Design review of a minibinder against a double zinc ribbon domain-containing protein

The target is a double zinc ribbon domain-containing protein, with the sequence: MKILSTVSDNLIRFFYPAYCLHCDERVEKAHHLLCSSCFQQLEWIDRSQRCPRCWGPKKCSRCLPLHPHRSLFEPCGPILDLHREFLKTKRGKTLASLMVFALSKTSWPFPEVIVPLIESPFPKQEPLYYLGKEFASLLSCSLSLPNSTLQDKKVLLITDILWKAEELIKEKQRLADFFPEKIFTFALIDQRS

The starting binder is: MARRYDDFDEDFDELEAAMSPSERRAVDEAIDYLIIPREEWISAKRDLYRLLLYRKRAAERAA

Predicted structure:
């Protein structure tokens, strides 16, 4: 019975080879969306070049309401290919794994609830909902929309692209009305400036 | 000089010993998904093991 599964996998890989989303080189495993070289080209934001409170440019004058915050990637390089593919497929395991890795670098308390920044009246149609779901699953914690279950919880508010700090600040204010213990924010790609 | 780095190795061994087989497998899977280069494996695993300990402590407080 393993033989049927092995043959099926080999036939799929023979007819549908996997290619790196950034450079089009063949990847060895289908679940890898980037080759090793392009994965190493991911432009992680350097903490030393950013505001320690909001991780914005040093000209950030409205950073205190966003604190504590962390932005993960510069808006360039292969992260854009990963994000575009995620928007098409809603499959966020690679991006969620990157977010878990980034969280492991913080000294923040462990989040009890993940809240995706979704403005749509149909949140389950938004790709970010599924990124949040995968992220919460990897952390073995809850995914929630803004509601009373946030009371006394450590909440991690996430967005995929941060265009303006005001978007996150407004949502933090909305979440604060449910009296969480703490609110932290993550942005996958930081487009501010 | 490796004196400071020997201390790193001991901390890693303690963290790894505290992990269950399923937790070690989850960290190995994350390393694979992120295509972490081999020279960074110990540092990356250490950080992920520490995160899993924080998760265990959070789960204990909820119980």
């Amino acid at each position: 019975m393993k033989i049927l599964s092995t043959v099926s996998d080999n036939l799929i890989r023979f007819f549908y080879p996997a290619y790196c989303l950034h450079c089009d080189e063949r990847v060895e495993k289908a679940h890898h969306l980037l080759c090793s070289s392009c994965f190493q080209q991911l432009e992680w934001i350097d903490r030393s070049q950013r505001c320690p409170r909001c991780w914005g440019p040093k000209k950030c004058s409205r950073c205190l309401p966003l604190h504590p915050h962390r932005s993960l990637f510069e808006p360039c390089g292969p992260i854009l290919d990963l994000h575009r593919e995620f928007l098409k497929t809603k499959r966020g395991k690679t991006l969620a794994s990157l977010m878990v890795f980034a969280l492991s670098k913080t000294s923040w308390p462990f989040p009890e609830v993940i809240v995706p920044l979704i403005e749509s009246p149909f949140p389950k149609q938004e790709p970010l909902y599924y990124l949040g779901k995968e992220f919460a699953s990897l952390l073995s914690c809850s995914l929630s929309l803004p509601n009373s279950t946030l009371q006394d919880k450590k909440v991690l508010l996430i967005t995929d692209i941060l265009w303006k700090a005001e978007e996150l600040i407004k949502e933090k204010q909305r979440l604060a009305d449910f009296f969480p213990e703490k609110i932290f924010t993550f942005a996958l790609i930081d487009q501010r400036s | 000089m490796a004196r400071r780095y020997d201390d790193f190795d001991e901390d890693f061994d303690e963290l790894e010993a505290a992990m269950s087989p399923s937790e070690r497998r989850a960290v190995d899977e994350a390393i694979d998904y992120l295509i972490i280069p081999r020279e960074e494996w110990i540092s990356a695993k250490r950080d992920l093991y520490r995160l899993l300990l924080y998760r265990k402590r959070a789960a204990e407080r909820a119980a």

All structures and outcomes described here are computed predictions about the interface, and none has been measured.

The first step makes three edits to the starting binder: I35N, R55L and A58R. Binder I35 sits in a loop against target H32, S36 and F39. In helix 3, R55 rests on target F110 and hydrogen-bonds to S140, while A58 grazes F110. With these edits, the predicted association seems to deteriorate sharply. No reliable pose emerges, so new contacts cannot be read. A polar asparagine may suit the surface around target F39 poorly, but the edits cannot be separated. The starting design remains the parent, the best design so far and the base for the next step.

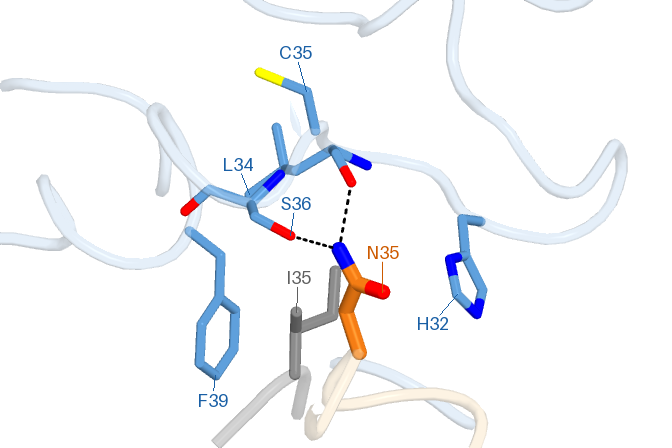
I35N near target H32, S36 and F39, with the old side chain gray, the new one orange and target residues blue. The close-ups each come from a single predicted structure, whose polar contacts are dashed; the text follows the consensus of the predictions, so the two can differ.

The next step is Y33D, in helix 2, where the tyrosine lies against target H31 and K93. My guess from the prediction is that Y33D weakens binding, and it is dropped. The aspartate forms a salt bridge with target K93 and hydrogen bonds with T94, but the pose shifts. Although new backbone hydrogen bonds appear, binder D32 loses its salt bridge to target K29, L51 leaves target L103, and R55 loses its hydrogen bond to target S140. An attractive local charge pair apparently costs more elsewhere than it returns.

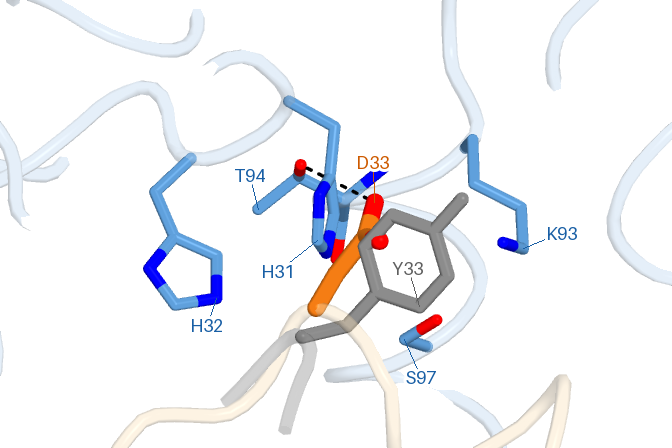
Y33D with target H31, K93 and T94.

A44S adds a hydroxyl to a helix 3 alanine that touches target F101. In the model, the binder holds the target less firmly, so the parent stays. The pose is too uncertain to give contacts. Pressing a hydroxyl against an aromatic ring may strip it of water without offering a good hydrogen-bond partner.

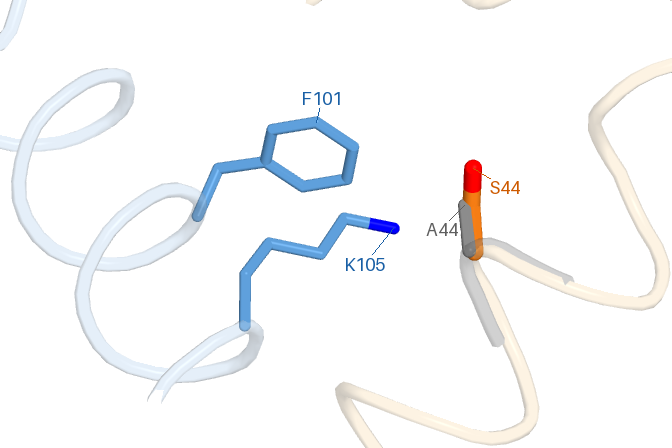
A44S beside target F101 and K105.

D47H replaces a helix 3 aspartate that lies against target K105 and forms a salt bridge with it. Evaluated computationally, the edit hurts binding and is not kept. The binder cannot be placed with confidence. Histidine is mostly uncharged at neutral pH, so loss of the charge pair is the likely cause.

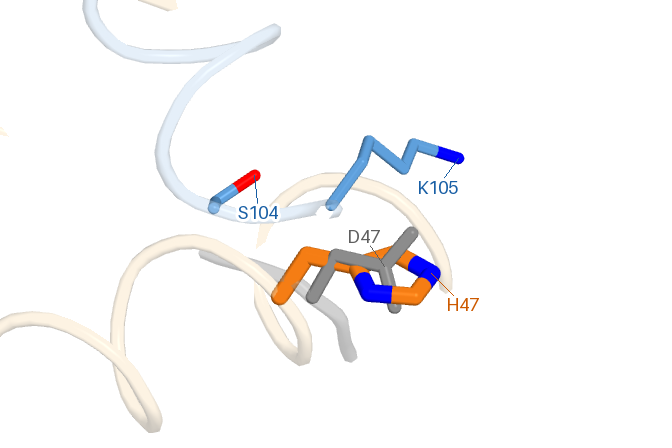
D47H beside target S104 and K105.

D47E, Y54W and A58I come together in helix 3. In the parent, D47 pairs with target K105, Y54 leans on target F110, and A58 only brushes that ring. The combination is expected to lower affinity greatly and is discarded. It yields no dependable pose. All three side chains grow and the negative charge is preserved, so crowding is plausible, though no single edit can be blamed.

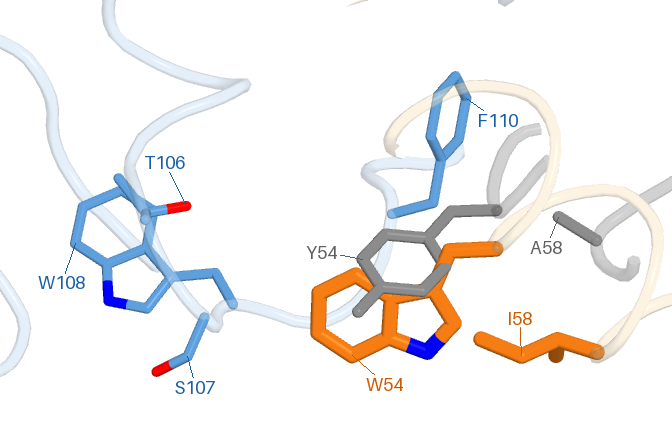
Y54W and A58I near target W108 and F110.

The following step combines L48F, R55I and A58V, also in helix 3. Binder L48 lightly touches target V100, F101 and S104, R55 meets target F110 and S140, and A58 is at the edge of F110. With these edits, the modelled association seems to deteriorate badly, and the parent stands. There is no trustworthy pose to explain it. Isoleucine and valine branch close to the backbone and favor helices less than the residues they replace, which may contribute.

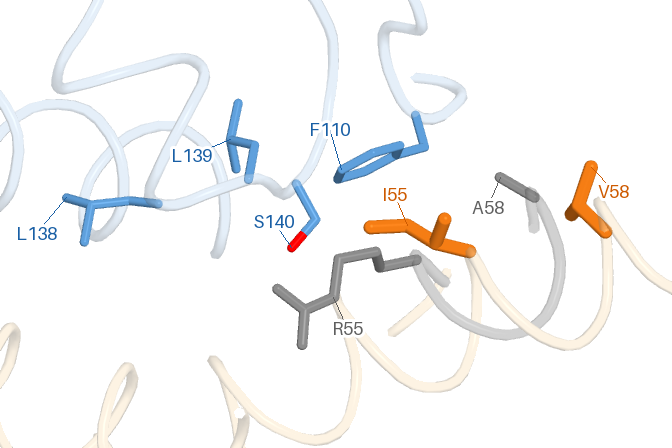
R55I and A58V near target F110, L139 and S140.

A30I enlarges a helix 2 alanine that has no consistent contact with the target. My guess from the prediction is that it strengthens binding greatly, and this design becomes the parent. The isoleucine reaches target V100, and binder L48 now settles against target S104. The larger nonpolar side chain probably fills space that alanine leaves empty, which may also help seat helix 3. Because the edit comes alone, the gain belongs to it.

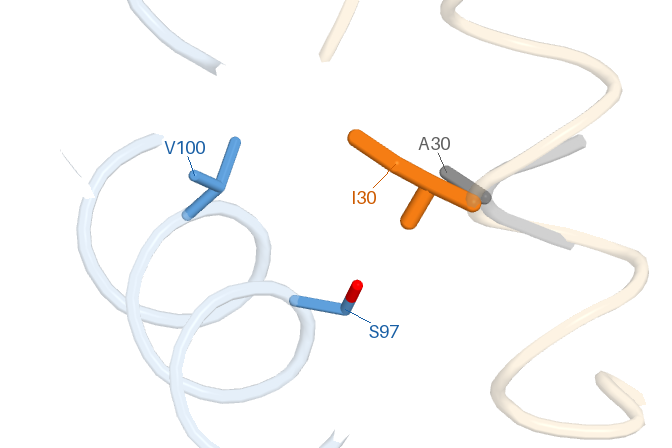
A30I with target S97 and V100.

On the A30I parent, the next edits are E29Q, Y33V and P37H. Binder E29, in helix 2, forms a salt bridge with target K93, Y33 lies against target H31 and K93, and loop residue P37 skims target Q40. The binder is predicted to hold the target far less firmly, so none is kept. Q29 makes only glancing contacts, V33 moves to target T94 and S97, and H37 finds no steady partner. Binder L34 also loses target S97 and L98. Removing the charge pair and loosening this leucine could both matter.

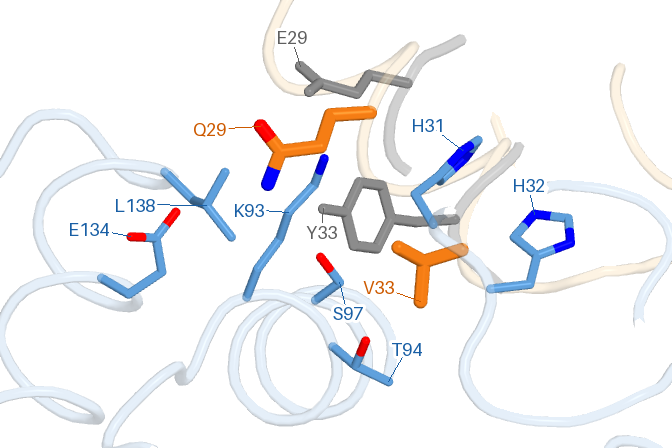
Y33V and E29Q near target H31, K93, T94 and S97.

R4Y changes a loop residue near the binder's N terminus that makes no lasting target contact. In the computed evaluation, it neither helps nor hurts binding appreciably, and it is not adopted. The tyrosine also stays clear of the target, which probably explains the result.

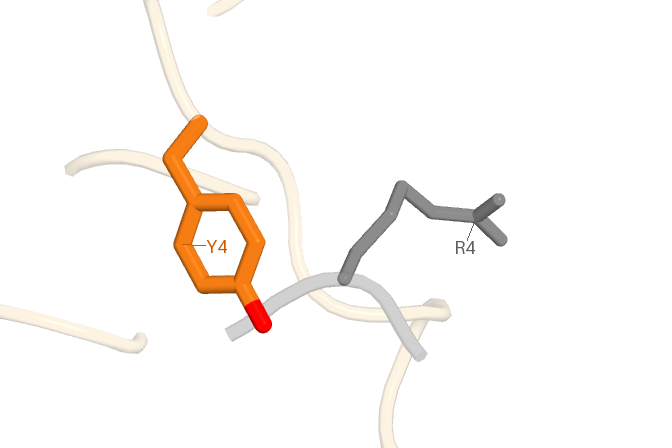
R4Y, with the old binder laid onto the new pose and no target residue close enough to draw.

Y33L, L34I and R55A are tried together. Binder Y33 touches target H31 and K93, and its helix 2 neighbor L34 nestles among target F39, S97, L98 and F101. In this parent, R55 rests on target F110 and hydrogen-bonds to the backbone of L139. The set is expected to leave affinity roughly intact, and the parent is retained. L33 meets target K93 and T94, I34 keeps the leucine's partners, and A55 still touches target F110. Binder L51 gains target L139 while A44 loses target F101. Preserved nonpolar packing may be enough here, even without the arginine's hydrogen bond.

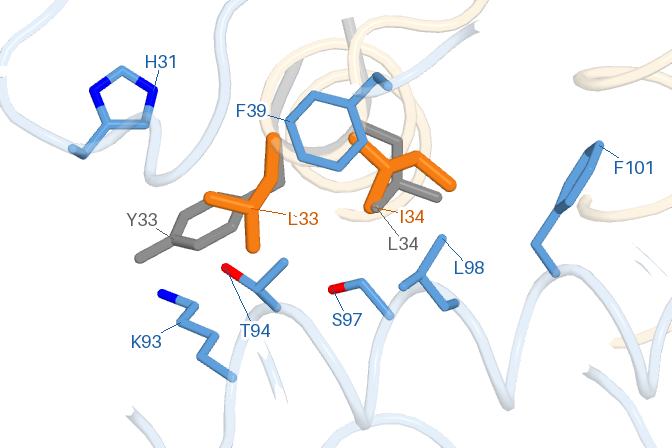
L34I and Y33L among target F39, K93, T94, S97, L98 and F101.

D6A removes a charge from the binder's N-terminal loop, where the aspartate has no regular target partner. With D6A, the predicted association seems to hold, and the parent is unchanged. Alanine has no partner either, so this charge appears to matter little to the interface.

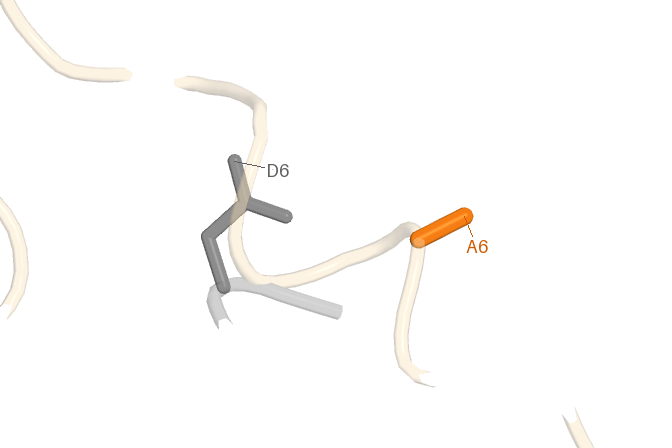
D6A, with the old binder overlaid on the new pose and no target residue within drawing range.

The next step joins Y33W, L51F and R55A. Binder Y33 contacts target H31 and K93, L51 in helix 3 sits among target L103, S104 and F110, and R55 engages target F110 and the L139 backbone. My guess from the model is that these edits weaken binding severely, and they are dropped. W33 and F51 keep the old partners and add target T94 and L139, respectively, while A55 retains F110. However, binder D47 and L48 both lose target S104. Since R55A is tolerated alongside Y33L and L34I, suspicion falls on the larger rings, which may prop the surfaces apart.

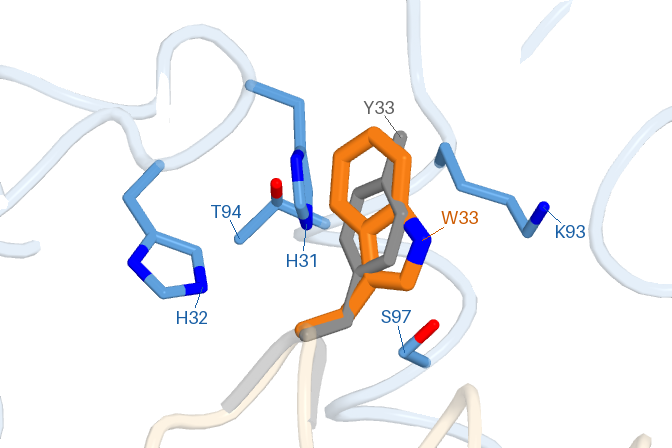
Y33W with target H31, K93 and T94.

I35Y, P37A and R55N follow. Binder I35 lies against target H32, S36 and F39, P37 just reaches target Q40, and R55 meets target F110 and the L139 backbone. As modelled, the binder holds the target much less firmly, and the parent stays. Y35 adds hydrogen bonds to target H32 and the backbone of target L34, N55 bonds to the backbone of target L139 and S140, and A37 makes no steady contact. Helix 3 gains packing around target F110 and L139, but binder A44 loses target F101, and D47 and L48 lose target S104. The added contacts do not explain the outcome; a bulky residue at 35 may disturb the wider fit.

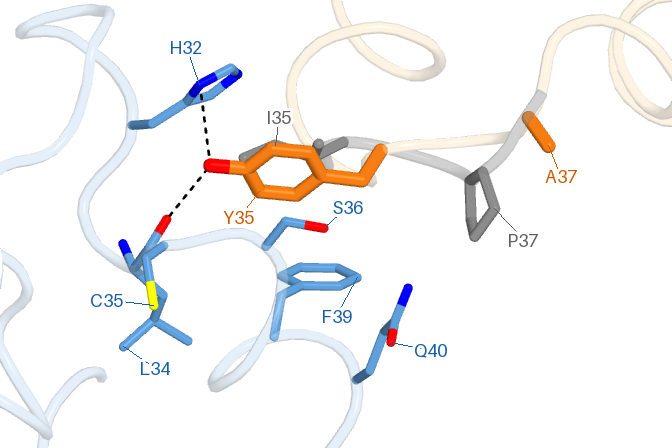
I35Y and P37A near target H32, L34, S36, F39 and Q40.

R3I places a nonpolar residue in the binder's N-terminal loop, where the arginine does not consistently touch the target. Computed binding is neither helped nor hurt to any clear degree, so the edit is left out. The isoleucine seems to have no target surface within reach.

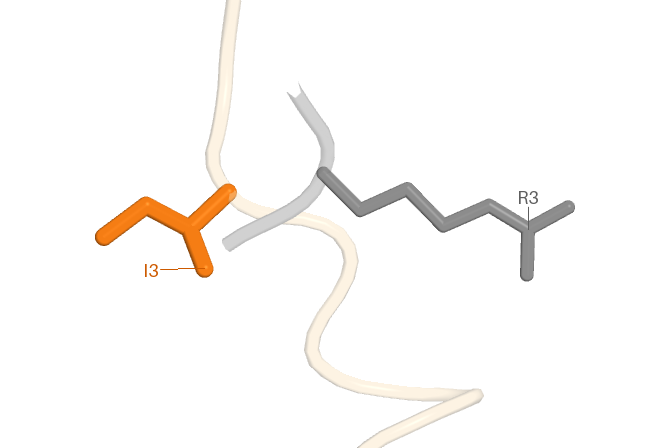
R3I, with the old binder superimposed on the new pose and no target residue near enough to show.

Another step combines I35V, L52F and A58Q. Binder I35 touches target H32, S36 and F39, while L52 and A58 in helix 3 have no steady contacts in this parent. These edits are expected to raise affinity, and all three pass into the new parent. V35 keeps the same partners and adds a backbone hydrogen bond to target S36. F52 reaches target F110 and L139, and Q58 lies against target F110 and K154 while hydrogen-bonding to the F110 backbone. Binder I30 gains target L138 and Y54 gains target P109. Binder I36 loses target F101, and D47 and L48 lose target S104, so losing S104 need not be costly. Broader coverage around target F110 is a plausible reason for the gain, but no edit is isolated.

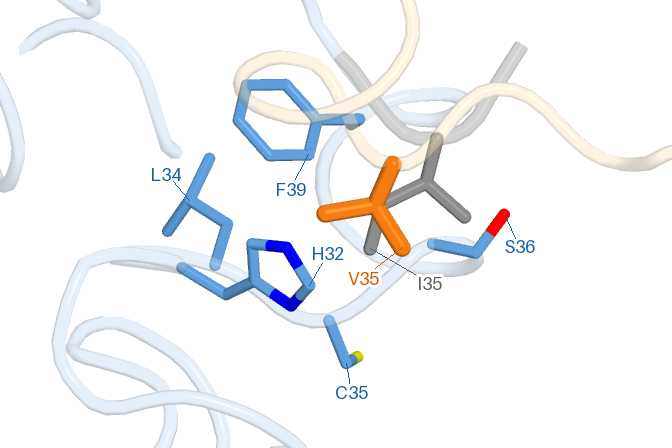
I35V with target H32, S36 and F39.

On this parent come D47K, L51Q and R55M. Binder D47 pairs with target K105, L51 fits against target L103, S104 and F110, and R55 touches target F110 and bonds to the S140 backbone. With these edits, the predicted association seems to deteriorate steeply, and they are rejected. K47 only grazes target S104, Q51 keeps S104 alone, and M55 rests on target F110 and L139. Binder Q58 loses its hold on target F110 and K154. Reversing the charge opposite a lysine and putting an amide on a nonpolar patch are both likely costs.

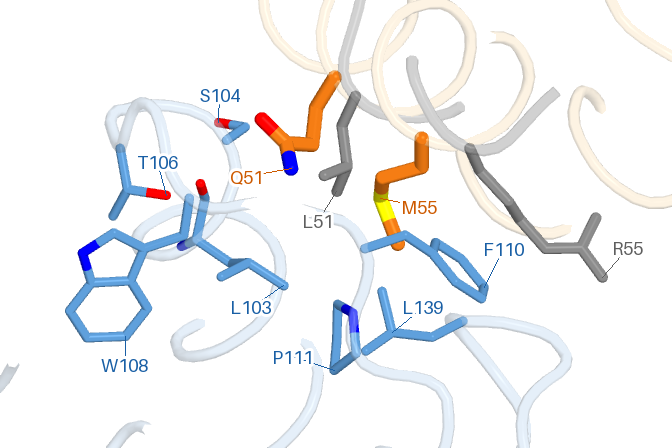
L51Q and R55M near target L103, S104, F110 and L139.

R25A shortens a helix 2 arginine that has no stable target contact. My guess from the prediction is that it leaves binding essentially unchanged, and the parent is kept. The alanine likewise makes no steady contact, consistent with a position outside the interface.

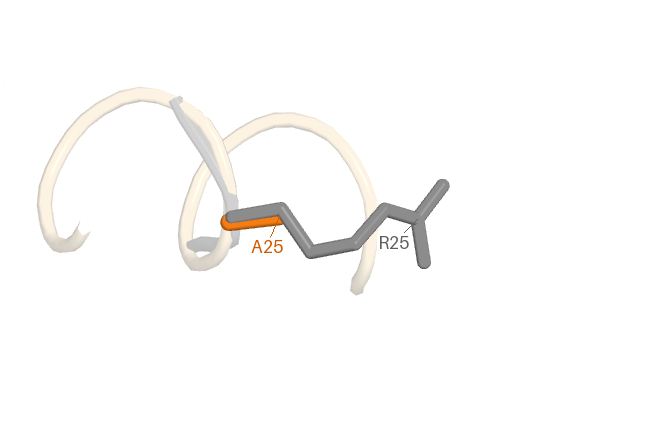
R25A, with no target residue close enough to draw.

The best design overall carries A30I, I35V, L52F and A58Q. It is predicted to bind far better than the start, with a confidently modelled interface. Its sequence is: MARRYDDFDEDFDELEAAMSPSERRAVDEIIDYLVIPREEWISAKRDLYRLFLYRKRQAERAA

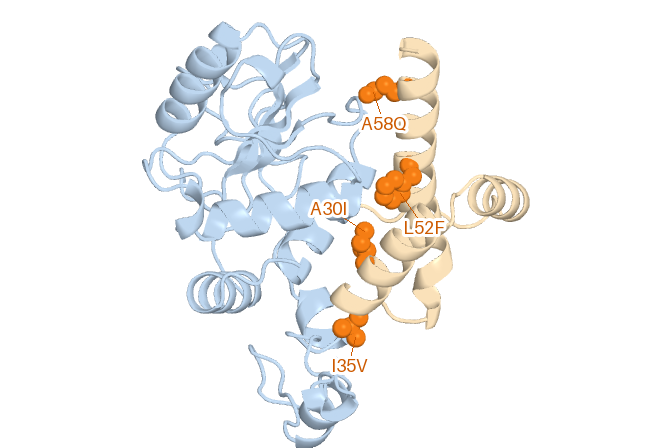
The whole final complex, with the target pale blue, the binder pale orange and side chains that differ from the start as orange spheres.

The predictions favor a binder that covers the target's nonpolar surface with closely fitting side chains. The clearest preference is isoleucine over alanine at binder position 30, reaching target V100. Leucine or isoleucine at 34 suits the patch formed by target F39, L98 and F101, and valine or isoleucine at 35 suits target H32, S36 and F39. Tyrosine serves at 33, with leucine tolerated in one combination. Along helix 3, the predictions favor alanine at 44 and leucine at 51. They also favor phenylalanine at 52 and glutamine at 58 around target F110, though these are supported only as a set with V35. Acidic binder residues complement the target's lysines: E29 with K93, D47 with K105, and the unedited D32 with target K29.

Single edits argue against aspartate at binder position 33, serine at 44 and histidine at 47. Combined edits warn, less specifically, against removing the charge at 29, reversing it at 47, using tryptophan at 33, or placing polar or aromatic residues at 35 and 51. The edits at 3, 4, 6 and 25 make little predicted difference. Overall, the predictions favor filling unused space beside the target's nonpolar residues while keeping the existing salt bridges and pose.